A Nanobody Interface with a CXXX Repeat Peptide Modification System Protein

The surface covered by the nanobody comprised helices bearing both charged and aromatic side chains, together with adjoining strands and loops, on a CXXX repeat peptide modification system protein from Eubacteriales. All structures and binding outcomes were predicted by computer, and none was measured. Residues were numbered sequentially along each chain, without an antibody numbering scheme.

Target sequence: MMNHIKVGKVTVAEKNFMLPIYNRRASLEELILTVSEKVHPDLYGKINNDLASTRIEYDNWWQKMQQKYSWKVNQNGYWIMDFNTCEVMLNEECEQANV

Starting nanobody: QVQLQESGGGLVQAGGSLKLSCTASGLRISLYPMGWFRQIARKKREFVASIGAYPGITNYLDSVKGRFIISRDDAKNTLYLQMNSLKPEDTAVYYCAAMVPRARLGSTDSAIYWGQGTQVTVSS

Folding the sequences together gives this model.
């Protein structure tokens, strides 16, 4: 089942600021899965560098939102956004080992 | 725990069609980029198709463009791959993947969750 907790919302303007960062990260993460570091080391390096920069922008936005809204945090959870609704969730991973 | 479960593989004649399903538990697929990959034995997994979280932009391996259609049903938390005009070279184990960009207190990382795989065999 889904293991998420709605913690709040952001404004449309805040969502619109994040959206290109999110999409760029997703595209770079997809692209790096298709490029061999062994065969194309220069291209792989460029993609990895761009991804690192994009992850910093991604993290900075989340830090600003957490500072503004003071959402609940959880050591084992991560934030995600529903871009259709501007809702922010804290998604918690289920542990399998404690059956 | 995130689990992805594929189904719908099987044996099909060249020119035929199959529809693969991938049902997720432990995450909402509507929130994440999702993809299909395939693997022939002892080769690296090959990208087949992806669909973004928003606005759901699709991408395809050139050799499957026009034959395969990725889609998802958010209410069923299920990703699909409609495979038409199948060719023997499409024979592979097909894997569902969720590409999860994590954000936690001052750090980011990515996780890729893989399904168990479903065999697709296309006879000549």

Each candidate was compared with the parent sequence, the best design up to that point. All substitutions were in the binder.

1. The first candidate combined S to D at position 50, Y to L at 54 and D to E at 109, and its predicted affinity decreased sharply. No reliable pose emerged. S50 had hydrogen-bonded to target E30, Y54 had rested against target L19, F83 and N84, and the D109 backbone had bonded to target R25. An acid beside E30 may have been repelled, although no substitution was isolated.

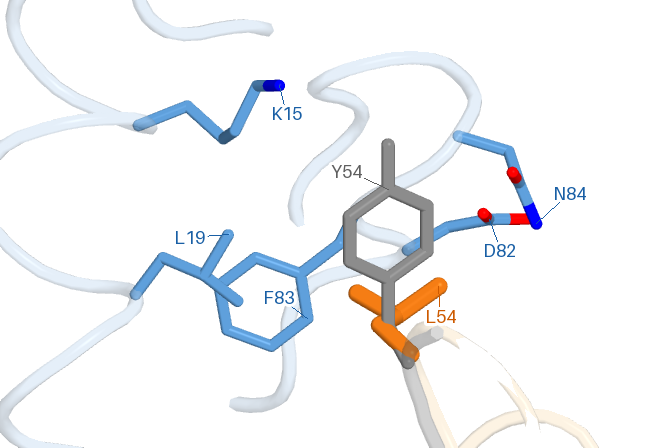
Y to L at position 54, overlaid on the parent pose near target L19, F83 and N84, with the old side chain gray, the new orange and the target blue. These views use one predicted model apiece and draw its polar contacts as dashes; some don't hold up in repeat predictions, and the text doesn't count them.

2. With L to Y at position 27 and D to S at 109, the binder was predicted to grip far less tightly. It could not be placed confidently. L27 had only grazed target M2, and D109 had bonded through its backbone, so the contacts offered little explanation.

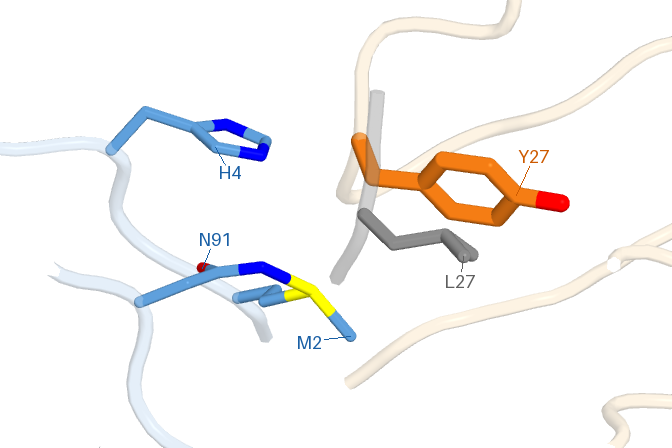
L to Y at position 27, with target M2, H4 and N91.

3. Binding was modelled for P to F at position 101, which helped greatly. Proline in this CDR3 position had touched target Y22 and R25; phenylalanine also reached A26, E29 and Y58. The larger ring probably filled the space among these helical residues better, outweighing lost hydrogen bonds to target N91 and R55. This candidate became the parent sequence.

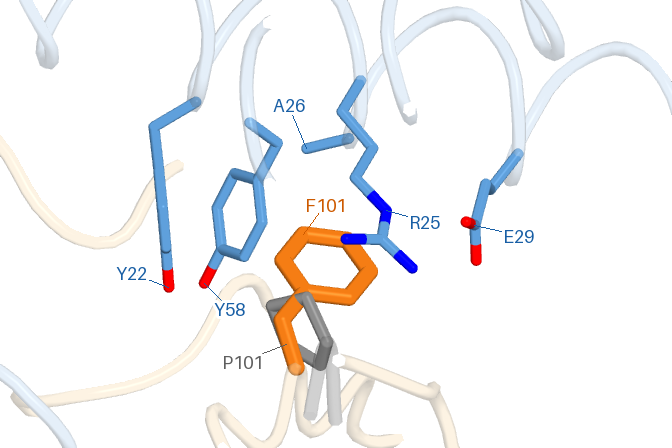
P to F at position 101, with target Y22, R25, A26, E29 and Y58.

4. Against the target, the form with G to L at position 106 and S to T at 110 was predicted to outperform the parent sequence. Position 106 only brushed target Q63, before and after. T110 kept serine's hydrogen bond to target E29, added one to R25 and nestled against E29. Threonine's extra methyl group may have helped, but credit could not be divided. Both substitutions were retained.

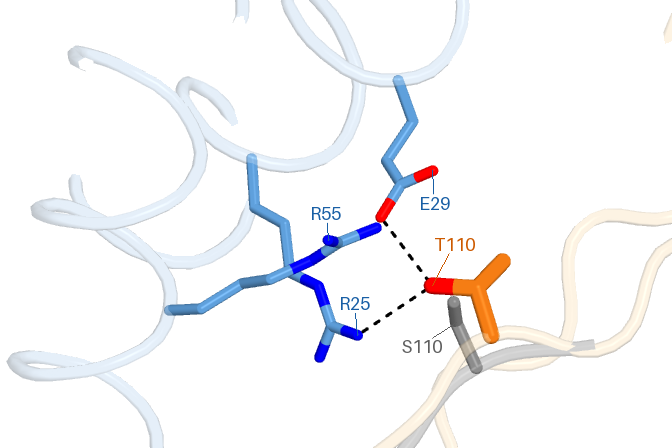
S to T at position 110, with target R25, E29 and R55.

5. Next came R to Y at position 28, A to P at 53 and T to S at 108. Predicted affinity improved. Y28 lay against target M1 and H4, whereas arginine had touched M2 and hydrogen-bonded to H4. P53 added target F83 to an existing Y22 contact. T108 had leaned on target Y58 and D59; S108 stayed against Y58 and hydrogen-bonded to R25 and D59. Elsewhere, framework K44 gained contacts with target L33, V35 and S36, while binder Y54 left target L19. All three substitutions were carried forward, their separate contributions unknown.

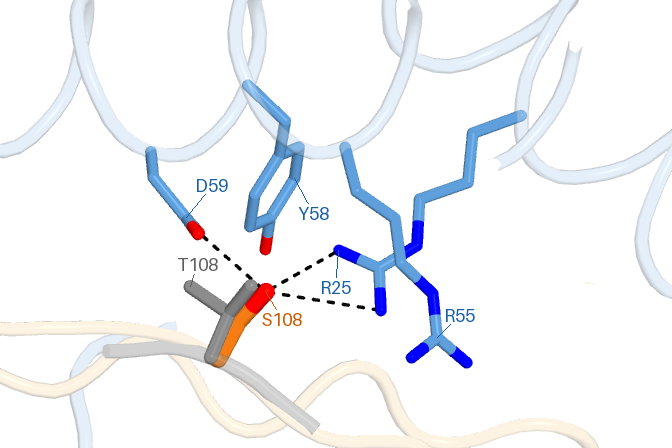
T to S at position 108, with target R25, R55, Y58 and D59.

6. The change of F to E at position 101 severely hurt predicted binding. No credible pose remained. Glutamate removed the ring seated among target Y22, R25, A26, E29 and Y58, and presumably brought an unfavorable negative charge near E29.

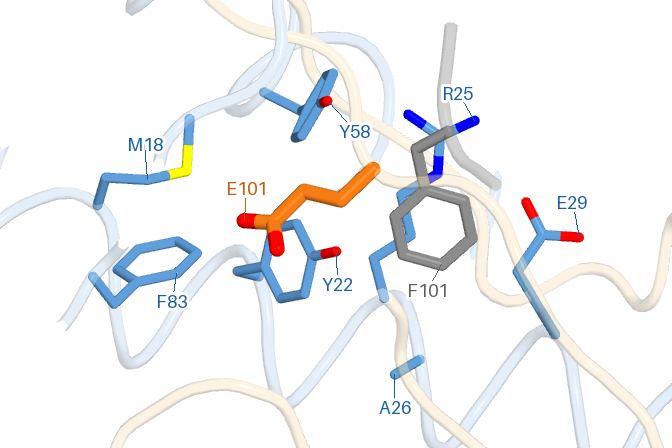
F to E at position 101, overlaid on the parent pose near target Y22, R25, E29 and Y58.

7. For P to W at position 55, computed affinity decreased steeply. Proline had sat against target L19, and the variant had no dependable placement. Tryptophan may have been too bulky, or CDR2 may have needed proline's rigidity.

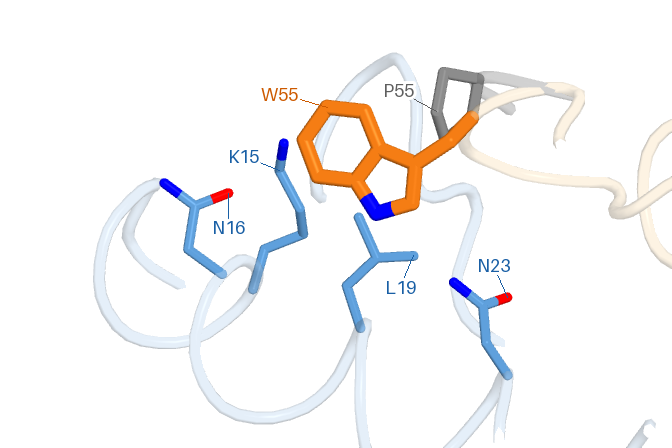
P to W at position 55, overlaid on the parent pose near target K15, N16, L19 and N23.

8. The form with S to L at position 108 was expected to hold the target much less tightly. Its pose was unresolved. Leucine could not reproduce serine's side-chain hydrogen bonds to target R25 and D59, and may have crowded this polar site.

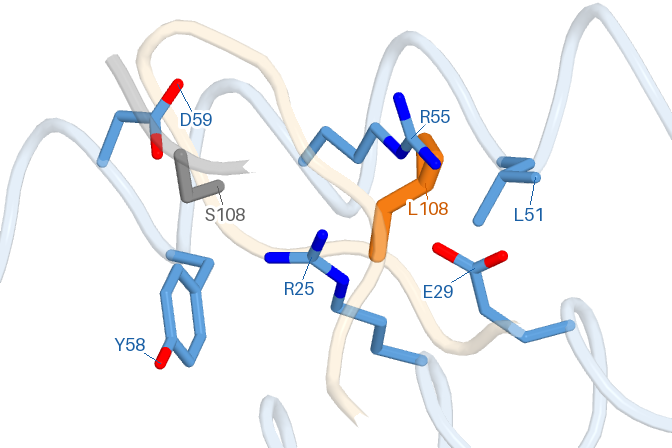
S to L at position 108, overlaid on the parent pose near target R25, Y58 and D59.

9. Binding was computed for S to A at position 108, which hurt considerably. The binder shifted, A108 made no persistent contact, and links to target M1, L33 and W79 were lost elsewhere. Because alanine is small, crowding was an unlikely cause; together with the leucine result, this suggested that the hydroxyl mattered.

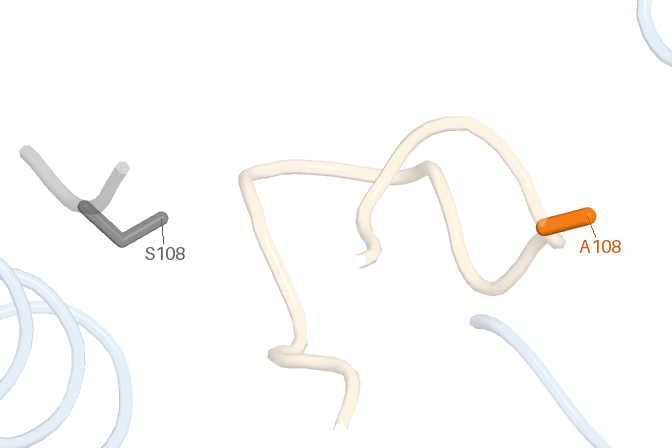
S to A at position 108, with the parent overlaid on the new pose and no target residue close enough to draw.

10. With P to S at position 55 and R to G at 104, the binder performed far worse than the parent sequence in the prediction. No trustworthy pose was found. The substitutions removed the proline against target L19 and a salt bridge to target E93, and both could have loosened their loops.

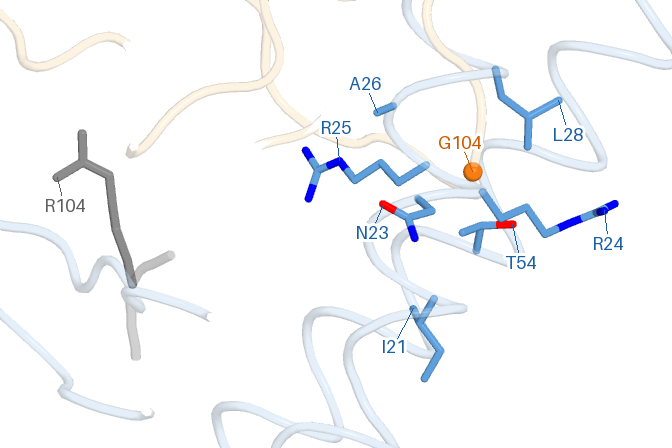
R to G at position 104, overlaid on the parent pose near target N23, R24, R25 and A26.

11. Another candidate carried L to K at position 31, Y to D at 54 and I to L at 57. Predicted affinity worsened greatly, and the placement was uncertain. L31 had contacted target D82 and M89, Y54 had covered F83 and N84, and I57 had scarcely reached N23. Charged side chains may have been poor replacements at the first two, partly nonpolar sites.

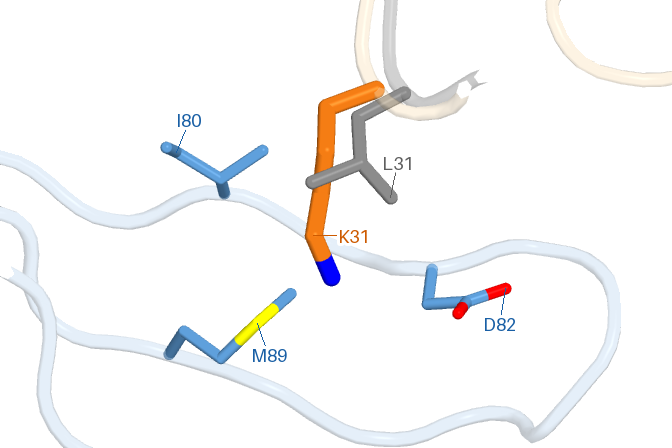
L to K at position 31, overlaid on the parent pose near target I80, D82 and M89.

12. Changing Y to S at position 54 badly hurt modelled binding. Serine hardly reached target F83 and N84, the pose moved, and hydrogen bonds from binder F101 to target Y58 and from binder T110 to target R55 disappeared. Tyrosine's reach in CDR2 thus seemed to support CDR3 contacts too.

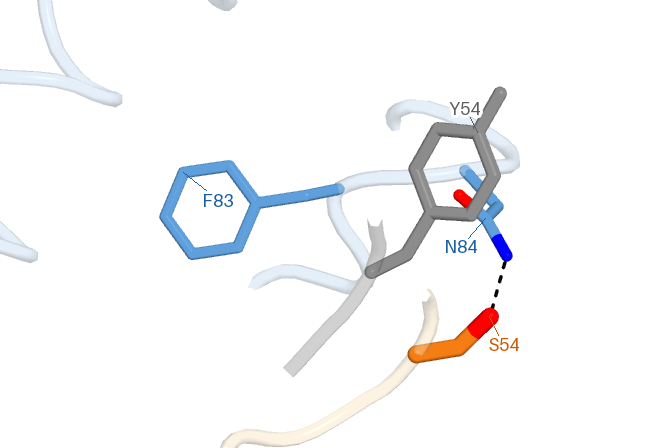
Y to S at position 54, with target F83 and N84.

13. The variant with F to Y at position 101 and A to G at 103 showed a large decrease in predicted affinity. It lacked a convincing pose. A103 had touched target Y58, W62 and W79, bonding backbone to backbone with W79. Glycine may have loosened this pairing, or the added hydroxyl may not have fitted phenylalanine's site.

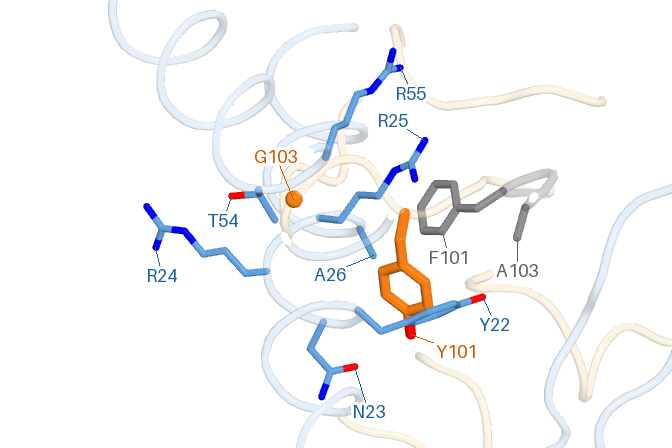
F to Y at position 101 and A to G at 103, overlaid on the parent pose near target Y22, R25 and A26.

14. With A to I at position 103 and D to Y at 109, the modelled grip was far weaker. No pose could be assigned with confidence. Branched isoleucine may have crowded target Y58, W62 and W79. D109 had only skimmed target R25, but a contribution from its replacement could not be excluded.

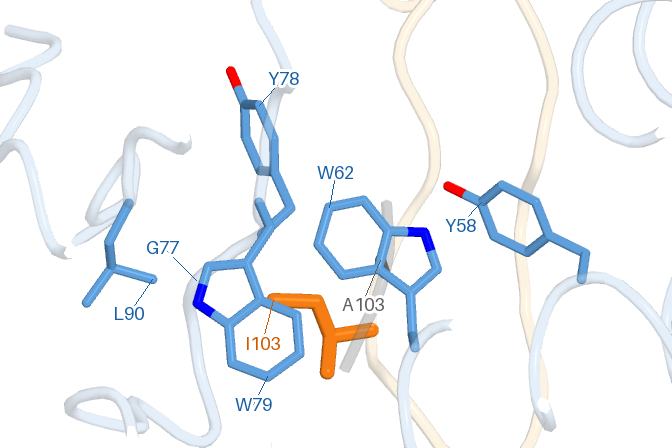
A to I at position 103, with target Y58, W62, Y78 and W79.

15. Binding was predicted for Y to H at position 28, Y to F at 54 and Y to K at 113, which together hurt substantially. The binder moved, and none of the new residues held a lasting contact. Y28 had touched target M1 and H4, and Y54 had touched F83 and N84; Y113 had already lacked a stable partner. Keeping a ring at 54 was insufficient in this combination.

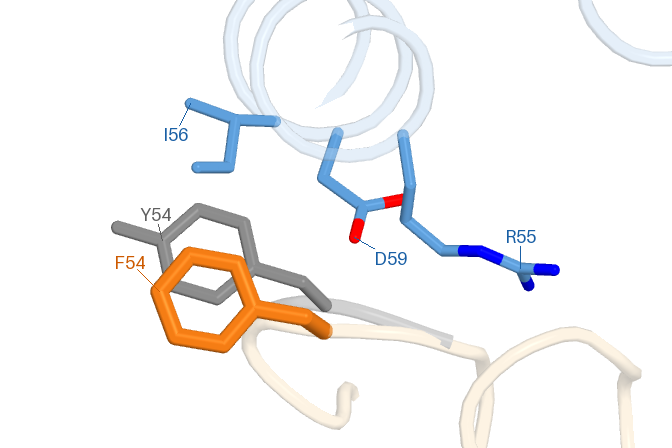
Y to F at position 54, with the parent overlaid on the new pose near target R55, I56 and D59.

16. Against the target, the form with F to D at position 101 and A to V at 103 was predicted to fall far below the parent sequence. Its position remained indeterminate. Aspartate, like glutamate, replaced the ring near target E29 with an acid, while valine may have crowded target W62 and W79.

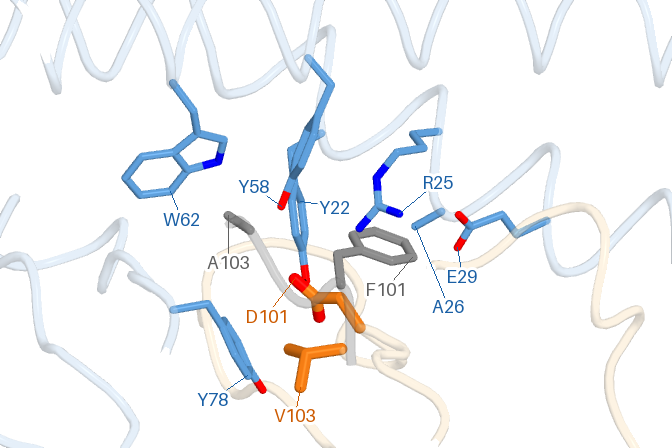
F to D at position 101 and A to V at 103, with target Y22, R25, E29, Y58 and W62.

17. This candidate joined Y to T at position 28, L to P at 105 and S to T at 108. Computed affinity worsened sharply. The pose changed, and these positions lost their respective contacts with target M1 and H4, with Q66, and with R25, Y58 and D59. Earlier parents had tolerated T108, so the lost ring or a proline-constrained CDR3 seemed likelier causes.

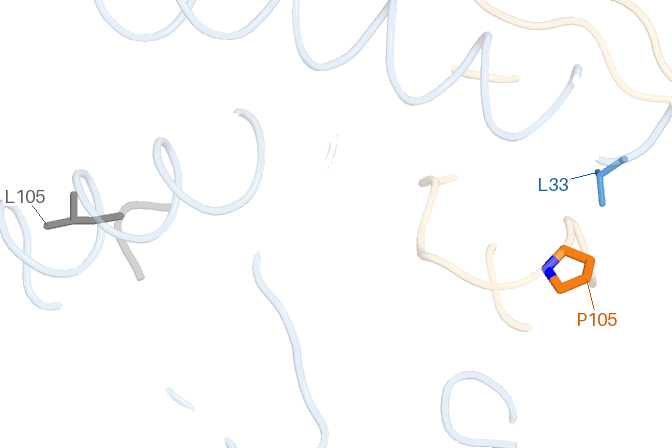
L to P at position 105, with the parent overlaid on the new pose near target L33.

The best design was candidate 5, with a confidently modelled interface and much stronger predicted binding than the start. It carried the substituted residues Y28, P53, F101, L106, S108 and T110.

Final nanobody: QVQLQESGGGLVQAGGSLKLSCTASGLYISLYPMGWFRQIARKKREFVASIGPYPGITNYLDSVKGRFIISRDDAKNTLYLQMNSLKPEDTAVYYCAAMVFRARLLSSDTAIYWGQGTQVTVSS

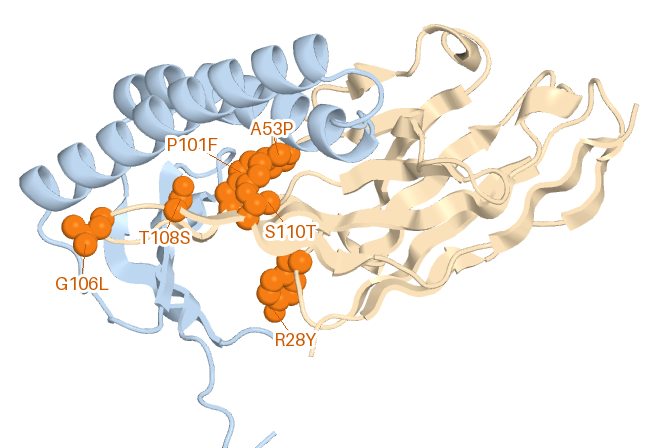
The final complex, with the target pale blue, the binder pale orange and side chains differing from the start as orange spheres.

Overall, the predictions favored a CDR3 with phenylalanine at 101, among target Y22, R25, A26, E29 and Y58, and a small hydroxyl-bearing residue at 108, beside target R25 and D59. In CDR2 they favored tyrosine at 54, against target F83 and N84, and proline at 55, against L19. Single substitutions supported each of these preferences. Weaker evidence, from combined substitutions, favored binder Y28, L31, P53 and L106, alanine at 103 beside target W79, arginine at 104 opposite target E93, and threonine at 110 near target E29. The changes to avoid, on these predictions, were an acid at 101, loss of the hydroxyl at 108, a short side chain at 54 and a bulky one at 55, and more tentatively any replacement of A103 or D109.